Engineer: The target is a zinc finger protein from Saccharopolyspora: MRETVYWLVGPGAKVRHAVEFAPGTFPGGQLLPTVCHRWIKVPFAGRGAAIDAITDRCHDCTDSVRPHQPCEVTWNA

The starting binder is an antibody Fv: VH: EVQLVESGGGLVQPGGSLRLSCAASGFTLSDYGIHWVRQAPGKGLEWVAGINLIRSWIYYADSVKGRFTISADTSKNTAYLQMNSLRAEDTAVYYCARTLYFYDNYFAYWGQGTLVTVSS VL: DIQMTQSPSSLSASVGDRVTITCRASQFVYDDDLAWYQQKPGKAPKLLIYGADNLQSGVPSRFSGSGSGTDFTLTISSLQPEDFATYYCQQFRSKRWTFGQGTKVEIK

Predicted complex (target, then binder):
């Protein structure tokens, strides 16, 4: 597990997934692998309010992250 | 045309070993998820192992972990399942399958299967 | 591991009938992680439905999927003779793929 994970909501998603890439590393629409071994898209700029409202976290990502106790950051658009 | 062709099945005694091959054509193996799924005679489907070469993610069902090894040789566009310490309950037709896209987990393309029989 | 339980285990129906097969997960399953497969005797499985309700290319429109969470349904709106097969649901969660035990559909 990397030292820092970022909790990201892809477009149209209902929960946040953990990724190991900081905001700004990739453009909107880029597919990123999650710690639960799914793929989600980087959200597009200008969608911050809708993305910020989604606070639920994927259970599989949570289970993968918990044993390693990384630094956890919420990815806000 | 996407094709997957399994080979290497046969009769083997309990405790023995066998290596299955999945030769891929019509796509680059390393761009997709490749999985092995087995079906015992008269029974349902059971997932066995999977590999995602983009991320080097490897997965095993609990029933085979420690005995089976999934691998791939990208220069031959071929995936493998090394099966050690075989048991009677490993008797099945073994299919290899490819995901629909690299980013999903659905088995969209399947080979014809190869029969493995573990019997004394 | 998540267990997937299909109902019924088998059924017999007439051409033209509406057929419904259910799949129940032992834990919550995301819609994007649910698929349905058809397998005819002596053949490899064929993907029918992905993401719980998306029809795979080349699959007749009489097939449809629905459901969410723990309860998912495959429907054949008007059964045809070529639909004699065994149907499996399948999920992905916790880095594991699990199939239901199968539902065998026989045509009268």
């Amino acid at each position: 597990m990397r030292e820092t994970v970022y909790w990201l909501v892809g477009p149209g998603a209902k929960v946040r997934h953990a990724v190991e890439f900081a905001p700004g590393t990739f453009p909107g629409g880029q597919l990123l692998p999650t710690v639960c071994h799914r793929w989600i898209k980087v959200p597009f700029a200008g969608r911050g309010a809708a993305i910020d409202a989604i606070t639920d976290r994927c259970h599989d990502c949570t289970d993968s992250v918990r044993p390693h106790q990384p630094c956890e950051v919420t990815w806000n658009a | 045309e996407v094709q997957l062709v399994e080979s290497g099945g046969g009769l083997v005694q309990p405790g023995g070993s066998l290596r299955l091959s999945c030769a891929a054509s019509g796509f680059t193996l390393s761009d997709y998820g490749i999985h092995w799924v087995r079906q015992a005679p008269g029974k349902g489907l059971e997932w066995v192992a999977g590999i995602n070469l983009i991320r080097s993610w490897i997965y095993y069902a609990d029933s085979v972990k420690g005995r089976f090894t999934i691998s791939a040789d990208t220069s031959k566009n071929t995936a493998y399942l090394q099966m050690n310490s075989l048991r009677a309950e490993d008797t099945a037709v073994y299919y290899c399958a490819r995901t629909l896209y690299f980013y999903d987990n659905y088995f969209a393309y399947w080979g014809q299967g190869t029969l493995v029989t573990v019997s004394s | 591991d998540i267990q997937m339980t299909q109902s019924p285990s088998s059924l017999s129906a007439s051409v033209g009938d509406r057929v419904t097969i259910t799949c129940r997960a032992s834990q919550f399953v995301y819609d994007d992680d649910l698929a349905w497969y058809q397998q005819k005797p002596g053949k490899a499985p064929k993907l029918l439905i992905y993401g719980a309700d998306n029809l795979q290319s080349g699959v007749p429109s009489r097939f449809s999927g629905s459901g969410s969470g723990t309860d998912f349904t495959l429907t054949i709106s008007s059964l045809q003779p070529e639909d004699f097969a065994t149907y499996y649901c399948q999920q992905f969660r916790s880095k594991r793929w699990t199939f239901g035990q199968g539902t065998k559909v026989e045509i009268k």

Where do they meet?

Analyst: At the target's strand residues L31, P33, H37, R38 and W39, nearby loops, and a helical stretch around D60. H: and L: mark the antibody's heavy and light chains, each numbered sequentially; unprefixed residues are the target's. The heavy chain covers L31, P33, H37 and W39, while the light chain reaches from C36 and R38 to C58 and D60. All structures and binding outcomes here are computed, not measured. Each mutant is compared with the parent, the best design so far.

Engineer: So if I introduce H:Y103->I, does binding go down?

Analyst: Yes, predicted binding drops. The CDR-H3 tyrosine lies against L31 and W39, while the isoleucine mutant has no reliable pose. A branched aliphatic chain probably cannot replace a broad ring there. The parent stays.

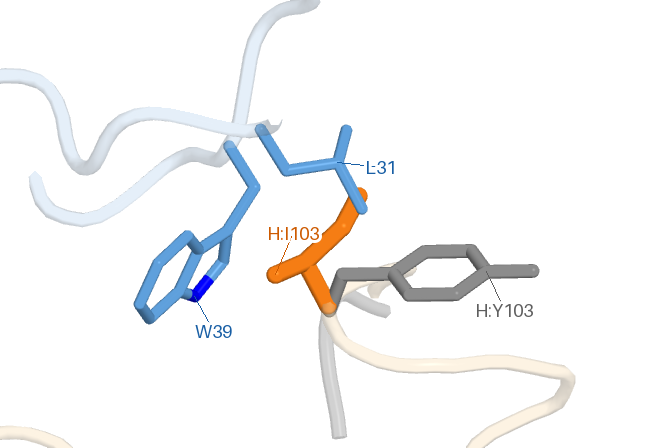
H:Y103->I beside target L31 and W39, with the old side chain gray, the new one orange and the target's residues blue. Each close-up shows one of several predicted models, with close polar atoms joined by dashes; only those that persist from model to model count as bonds in the text.

Engineer: True or false: L:Y30->W with L:R93->Y strengthens binding.

Analyst: True, predicted binding improves. In CDR-L1, L:Y30 rests on C58, whereas tryptophan reaches V15. In CDR-L3, L:Y93 gives up arginine's salt bridge to D60 but still packs there and hydrogen-bonds to D63. L:S94 loses a hydrogen bond to D60. Added ring surface may outweigh those losses, though neither substitution can take sole credit. Both enter the parent.

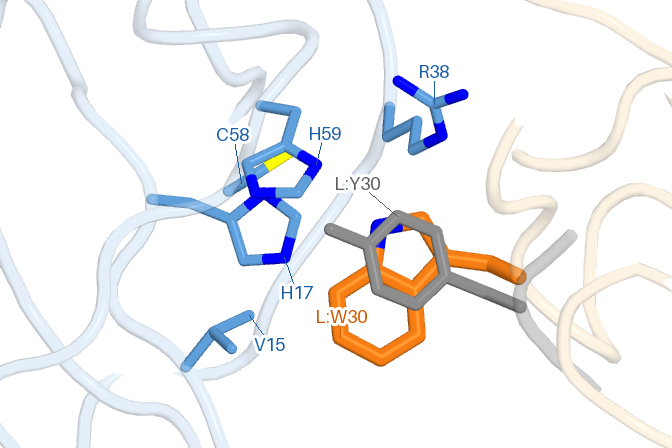
L:Y30->W with target V15, H17, R38, C58 and H59.

Engineer: Is the H:Y59->Q version a better binder than the parent?

Analyst: No, it is predicted to be far poorer, and is dropped. This CDR-H2 tyrosine both packs against H37 and hydrogen-bonds to it. The mutant cannot be placed confidently. Glutamine can form hydrogen bonds, so the missing ring and its reach are the likelier problem.

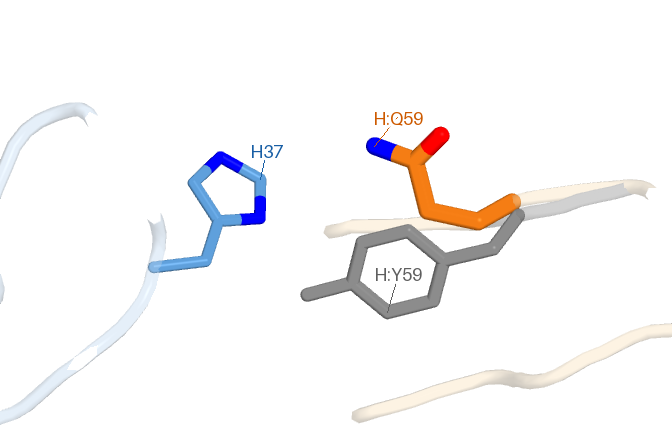
H:Y59->Q laid onto the parent's pose, beside target H37.

Engineer: Could H:Y103->W give the binder a tighter hold?

Analyst: Yes, a tighter hold is predicted. The partners remain L31 and W39, but the larger indole presumably covers them more fully. That fits isoleucine's poorer showing: this patch seems to reward aromatic area. H:W103 joins the parent.

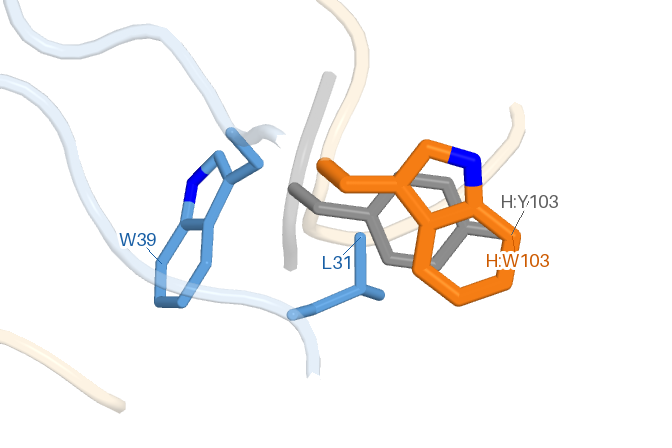
H:Y103->W with target L31 and W39.

Engineer: If I introduce H:F102->I and L:S94->Y, does binding go down?

Analyst: Yes, it falls sharply in the model. H:F102 sits against L31 and W39, while isoleucine only grazes W39. L:Y94 keeps serine's backbone hydrogen bond to D60 and adds packing on D63 and S64, but the pose shifts. Lost ring contact or new bulk could be responsible, and neither substitution is kept.

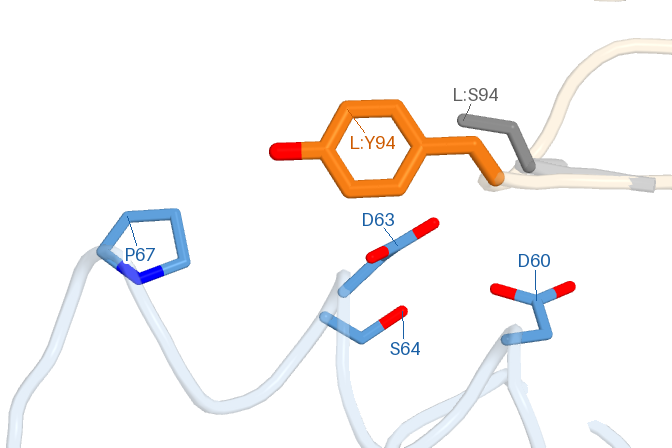
L:S94->Y with target D60, D63, S64 and P67.

Engineer: True or false: H:W103->Y with L:W30->Q strengthens binding.

Analyst: False; predicted binding weakens. H:Y103 still meets L31 and W39, but this reverses a gain already seen alone. L:W30, which lies against K14 and V15 in this parent, gives way to a glutamine that merely brushes H17, R38 and C58. That may cost something too. Both tryptophans stay.

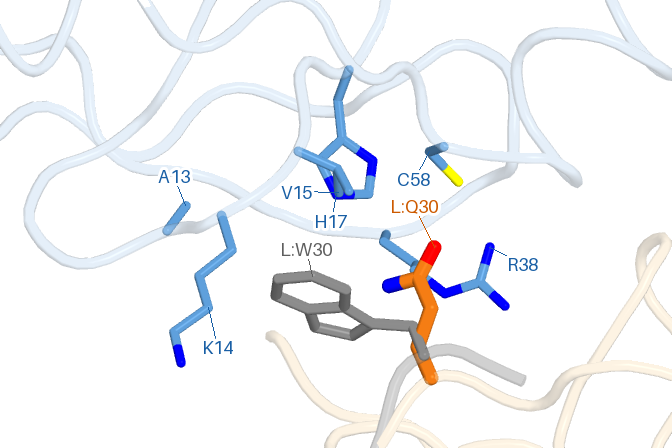
L:W30->Q with target A13, K14, V15, H17, R38 and C58.

Engineer: Does H:W57->F with L:F92->Y make a better binder?

Analyst: No, a poorer one by prediction. H:W57 spans P33, H37 and W39, and the smaller phenylalanine loses W39. L:Y92 retains the packing and backbone hydrogen bond to R38, trading contact with H37 for a hydrogen bond to the C36 backbone. L:S94 gains a bond to D60, while L:K95 loses one to S64. Reduced coverage of W39 is a plausible cause, but is not isolated. The parent stands.

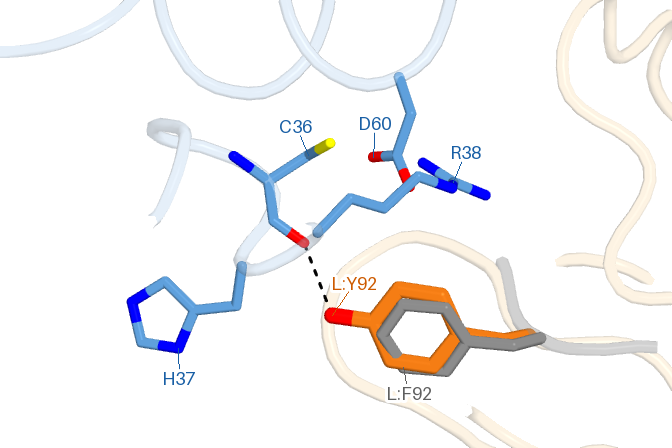
L:F92->Y with target C36, H37, R38 and D60.

Engineer: Could H:Y59->Q tighten the hold now that the parent carries H:W103?

Analyst: No, the predicted hold is again far looser. Tyrosine's packing and hydrogen bond at H37 give way to no dependable pose. Better packing elsewhere apparently cannot compensate, so H:Y59 remains.

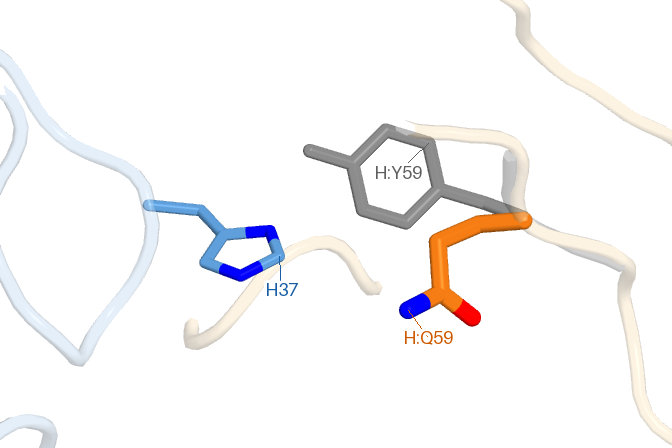
H:Y59->Q laid onto the pose of the H:W103 parent, beside target H37.

Engineer: So with L:F92->L and L:S94->P, does binding go down?

Analyst: Yes, predicted binding drops steeply, and both are discarded. In the parent, L:F92 packs on H37 and R38, and the backbones of L:F92 and L:S94 hydrogen-bond to R38 and D60 respectively. The mutant's pose is uncertain. Leucine removes a ring, while proline lacks a backbone NH and constrains the loop; either could disturb CDR-L3.

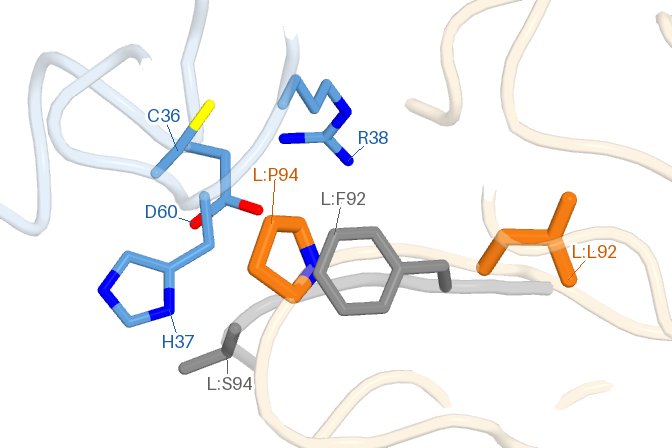
L:F92->L and L:S94->P laid onto the parent's pose, with target C36, H37, R38 and D60.

Engineer: True or false: L:Y93->V strengthens binding.

Analyst: False; computed binding gets weaker. Tyrosine packs on D60 and bonds to D63, whereas valine hardly reaches R38 or D60. L:F28 also loses contact with H59. L:S94 gains a hydrogen bond to D60 and L:K95 packs on C36, but these do not compensate. Reach and a polar tip seem useful against this acidic helix, so L:Y93 stays.

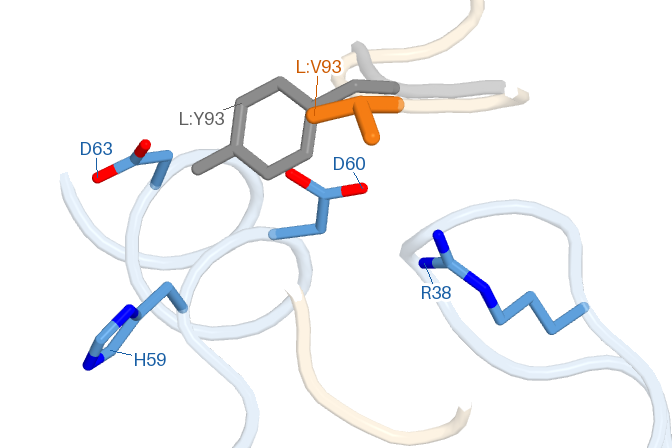
L:Y93->V with target R38, H59, D60 and D63.

Engineer: Is the version with H:F102->Y and L:F92->W better than the parent?

Analyst: No, it is modelled as far poorer and set aside. The phenylalanines pack on L31 and W39, and on H37 and R38, respectively. With both enlarged, no convincing pose emerges. The added hydroxyl or the larger indole may not fit, but there are no reliable contacts to say which.

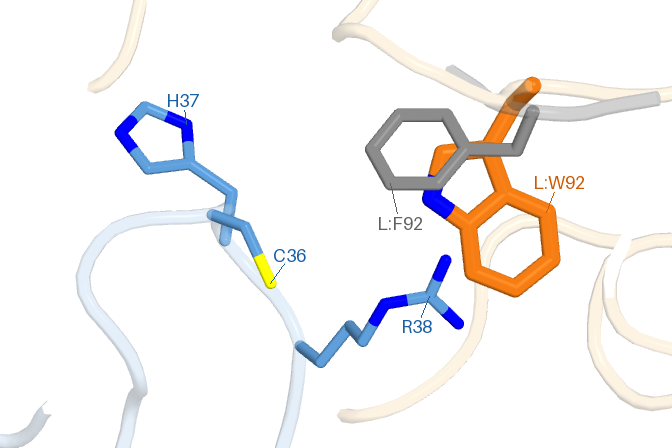
L:F92->W with target C36, H37 and R38.

Engineer: Could L:S94->R with L:K95->I give a tighter hold?

Analyst: No, a much looser one is expected. L:R94 keeps the backbone bond to D60 and forms a salt bridge with D63, but L:Y93 loses its own bond to D63. L:K95 packs on H37 and hydrogen-bonds to S64 and the V35 backbone; isoleucine packs on C36 and H37 but cannot make those bonds. The new salt bridge seems a poor exchange for that polar network. The parent is unchanged.

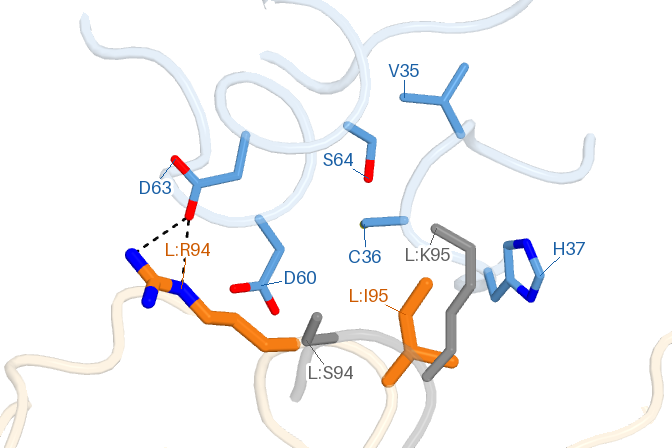
L:K95->I and L:S94->R with target V35, C36, H37, D60, D63 and S64.

Engineer: If I introduce H:Y59->K and L:Y93->N, does binding go down?

Analyst: Yes, the predicted drop is large, and both are rejected. The parent's tyrosines engage H37 on one side and D60 and D63 on the other, while the mutant has no trustworthy pose. Earlier replacements of either tyrosine alone also lower predicted binding, suggesting that polarity without the ring is insufficient, though the blame here cannot be divided.

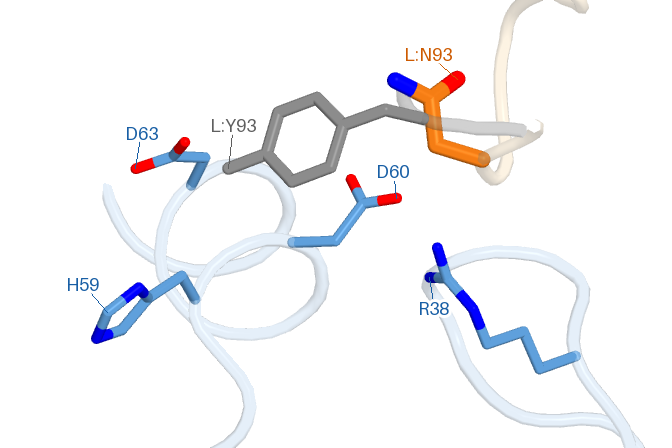
L:Y93->N laid onto the parent's pose, with target R38, H59, D60 and D63.

Engineer: True or false: H:W103->I with L:K95->L strengthens binding.

Analyst: False; predicted binding is far weaker, with no settled pose. The substitutions remove the indole over L31 and W39 and the amine that bonds to V35 and S64. Isoleucine at H:103 already fares badly alone, so leucine's share is unclear. Neither carries forward.

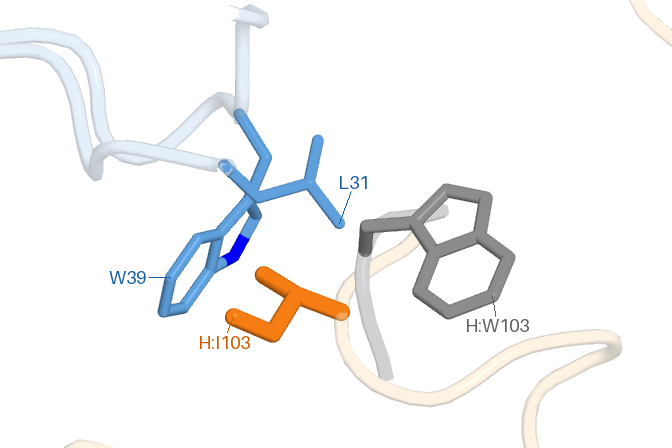
H:W103->I laid onto the parent's pose, with target L31 and W39.

Engineer: Does H:N52->G make a better binder?

Analyst: No, a far poorer one in the prediction, and it is not kept. H:N52 only skims W39, yet the glycine mutant cannot be positioned with confidence. So light a contact does not explain the loss. Perhaps a side chain here supports CDR-H2, and glycine leaves the loop too flexible.

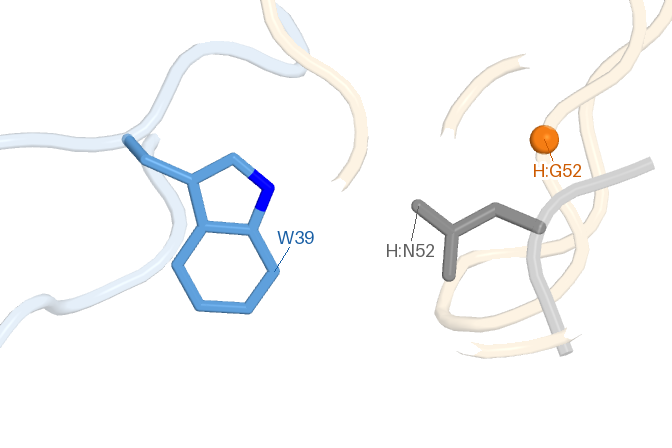
H:N52->G beside target W39.

Engineer: Could H:N52->Q with H:R55->M give a tighter hold?

Analyst: Yes, the modelled hold is tighter, and both enter the parent. Glutamine skims W39 as asparagine does, and methionine packs on P33 and W39 as arginine does. Unchanged partners leave the gain unexplained. An uncharged chain may suit that nonpolar surface better while glutamine preserves loop support, but their effects are not separated.

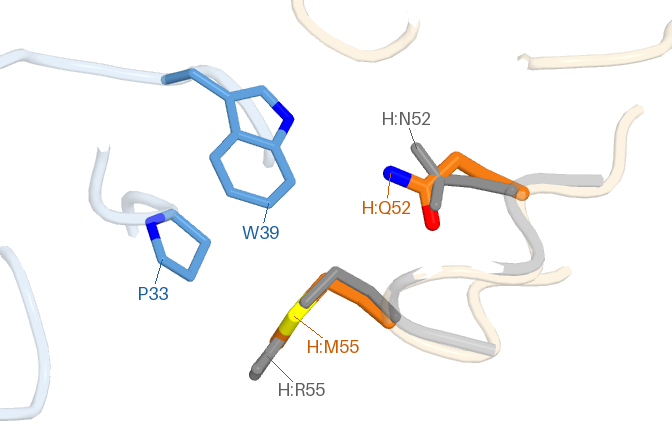
H:R55->M and H:N52->Q with target P33 and W39.

Engineer: Which design comes out best overall?

Analyst: That one, carrying H:N52->Q, H:R55->M, H:Y103->W, L:Y30->W and L:R93->Y. It has a confidently modelled interface and is predicted to bind far better than the start. Its sequence is: VH: EVQLVESGGGLVQPGGSLRLSCAASGFTLSDYGIHWVRQAPGKGLEWVAGIQLIMSWIYYADSVKGRFTISADTSKNTAYLQMNSLRAEDTAVYYCARTLYFWDNYFAYWGQGTLVTVSS VL: DIQMTQSPSSLSASVGDRVTITCRASQFVWDDDLAWYQQKPGKAPKLLIYGADNLQSGVPSRFSGSGSGTDFTLTISSLQPEDFATYYCQQFYSKRWTFGQGTKVEIK

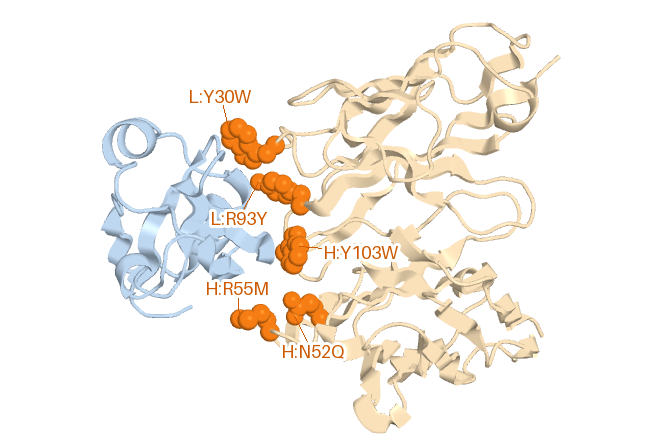
The whole final complex, with the target pale blue, the binder pale orange and side chains that differ from the start as orange spheres.

Engineer: What does this target want from a binder?

Analyst: The predictions favor broad, largely nonpolar coverage of L31, P33 and W39, supplied by H:W103, H:F102, H:W57 and H:M55. At H37 they favor a ring that also hydrogen-bonds, as H:Y59 does. On the light chain, L:W30 covers V15 and C58, L:F92 and the L:D33 salt bridge hold R38, and L:Y93 packs on D60 while bonding to D63. L:S94 supplies a backbone bond to D60, and L:K95 reaches V35 and S64.

They disfavor replacing H:Y59, H:W103 or L:Y93 with nonaromatic residues, and putting glycine at H:52. Paired substitutions suggest, less firmly, keeping phenylalanine at H:102 and L:92, tryptophan at H:57, serine at L:94 and lysine at L:95. Neither a larger ring nor an extra salt bridge guarantees a predicted gain.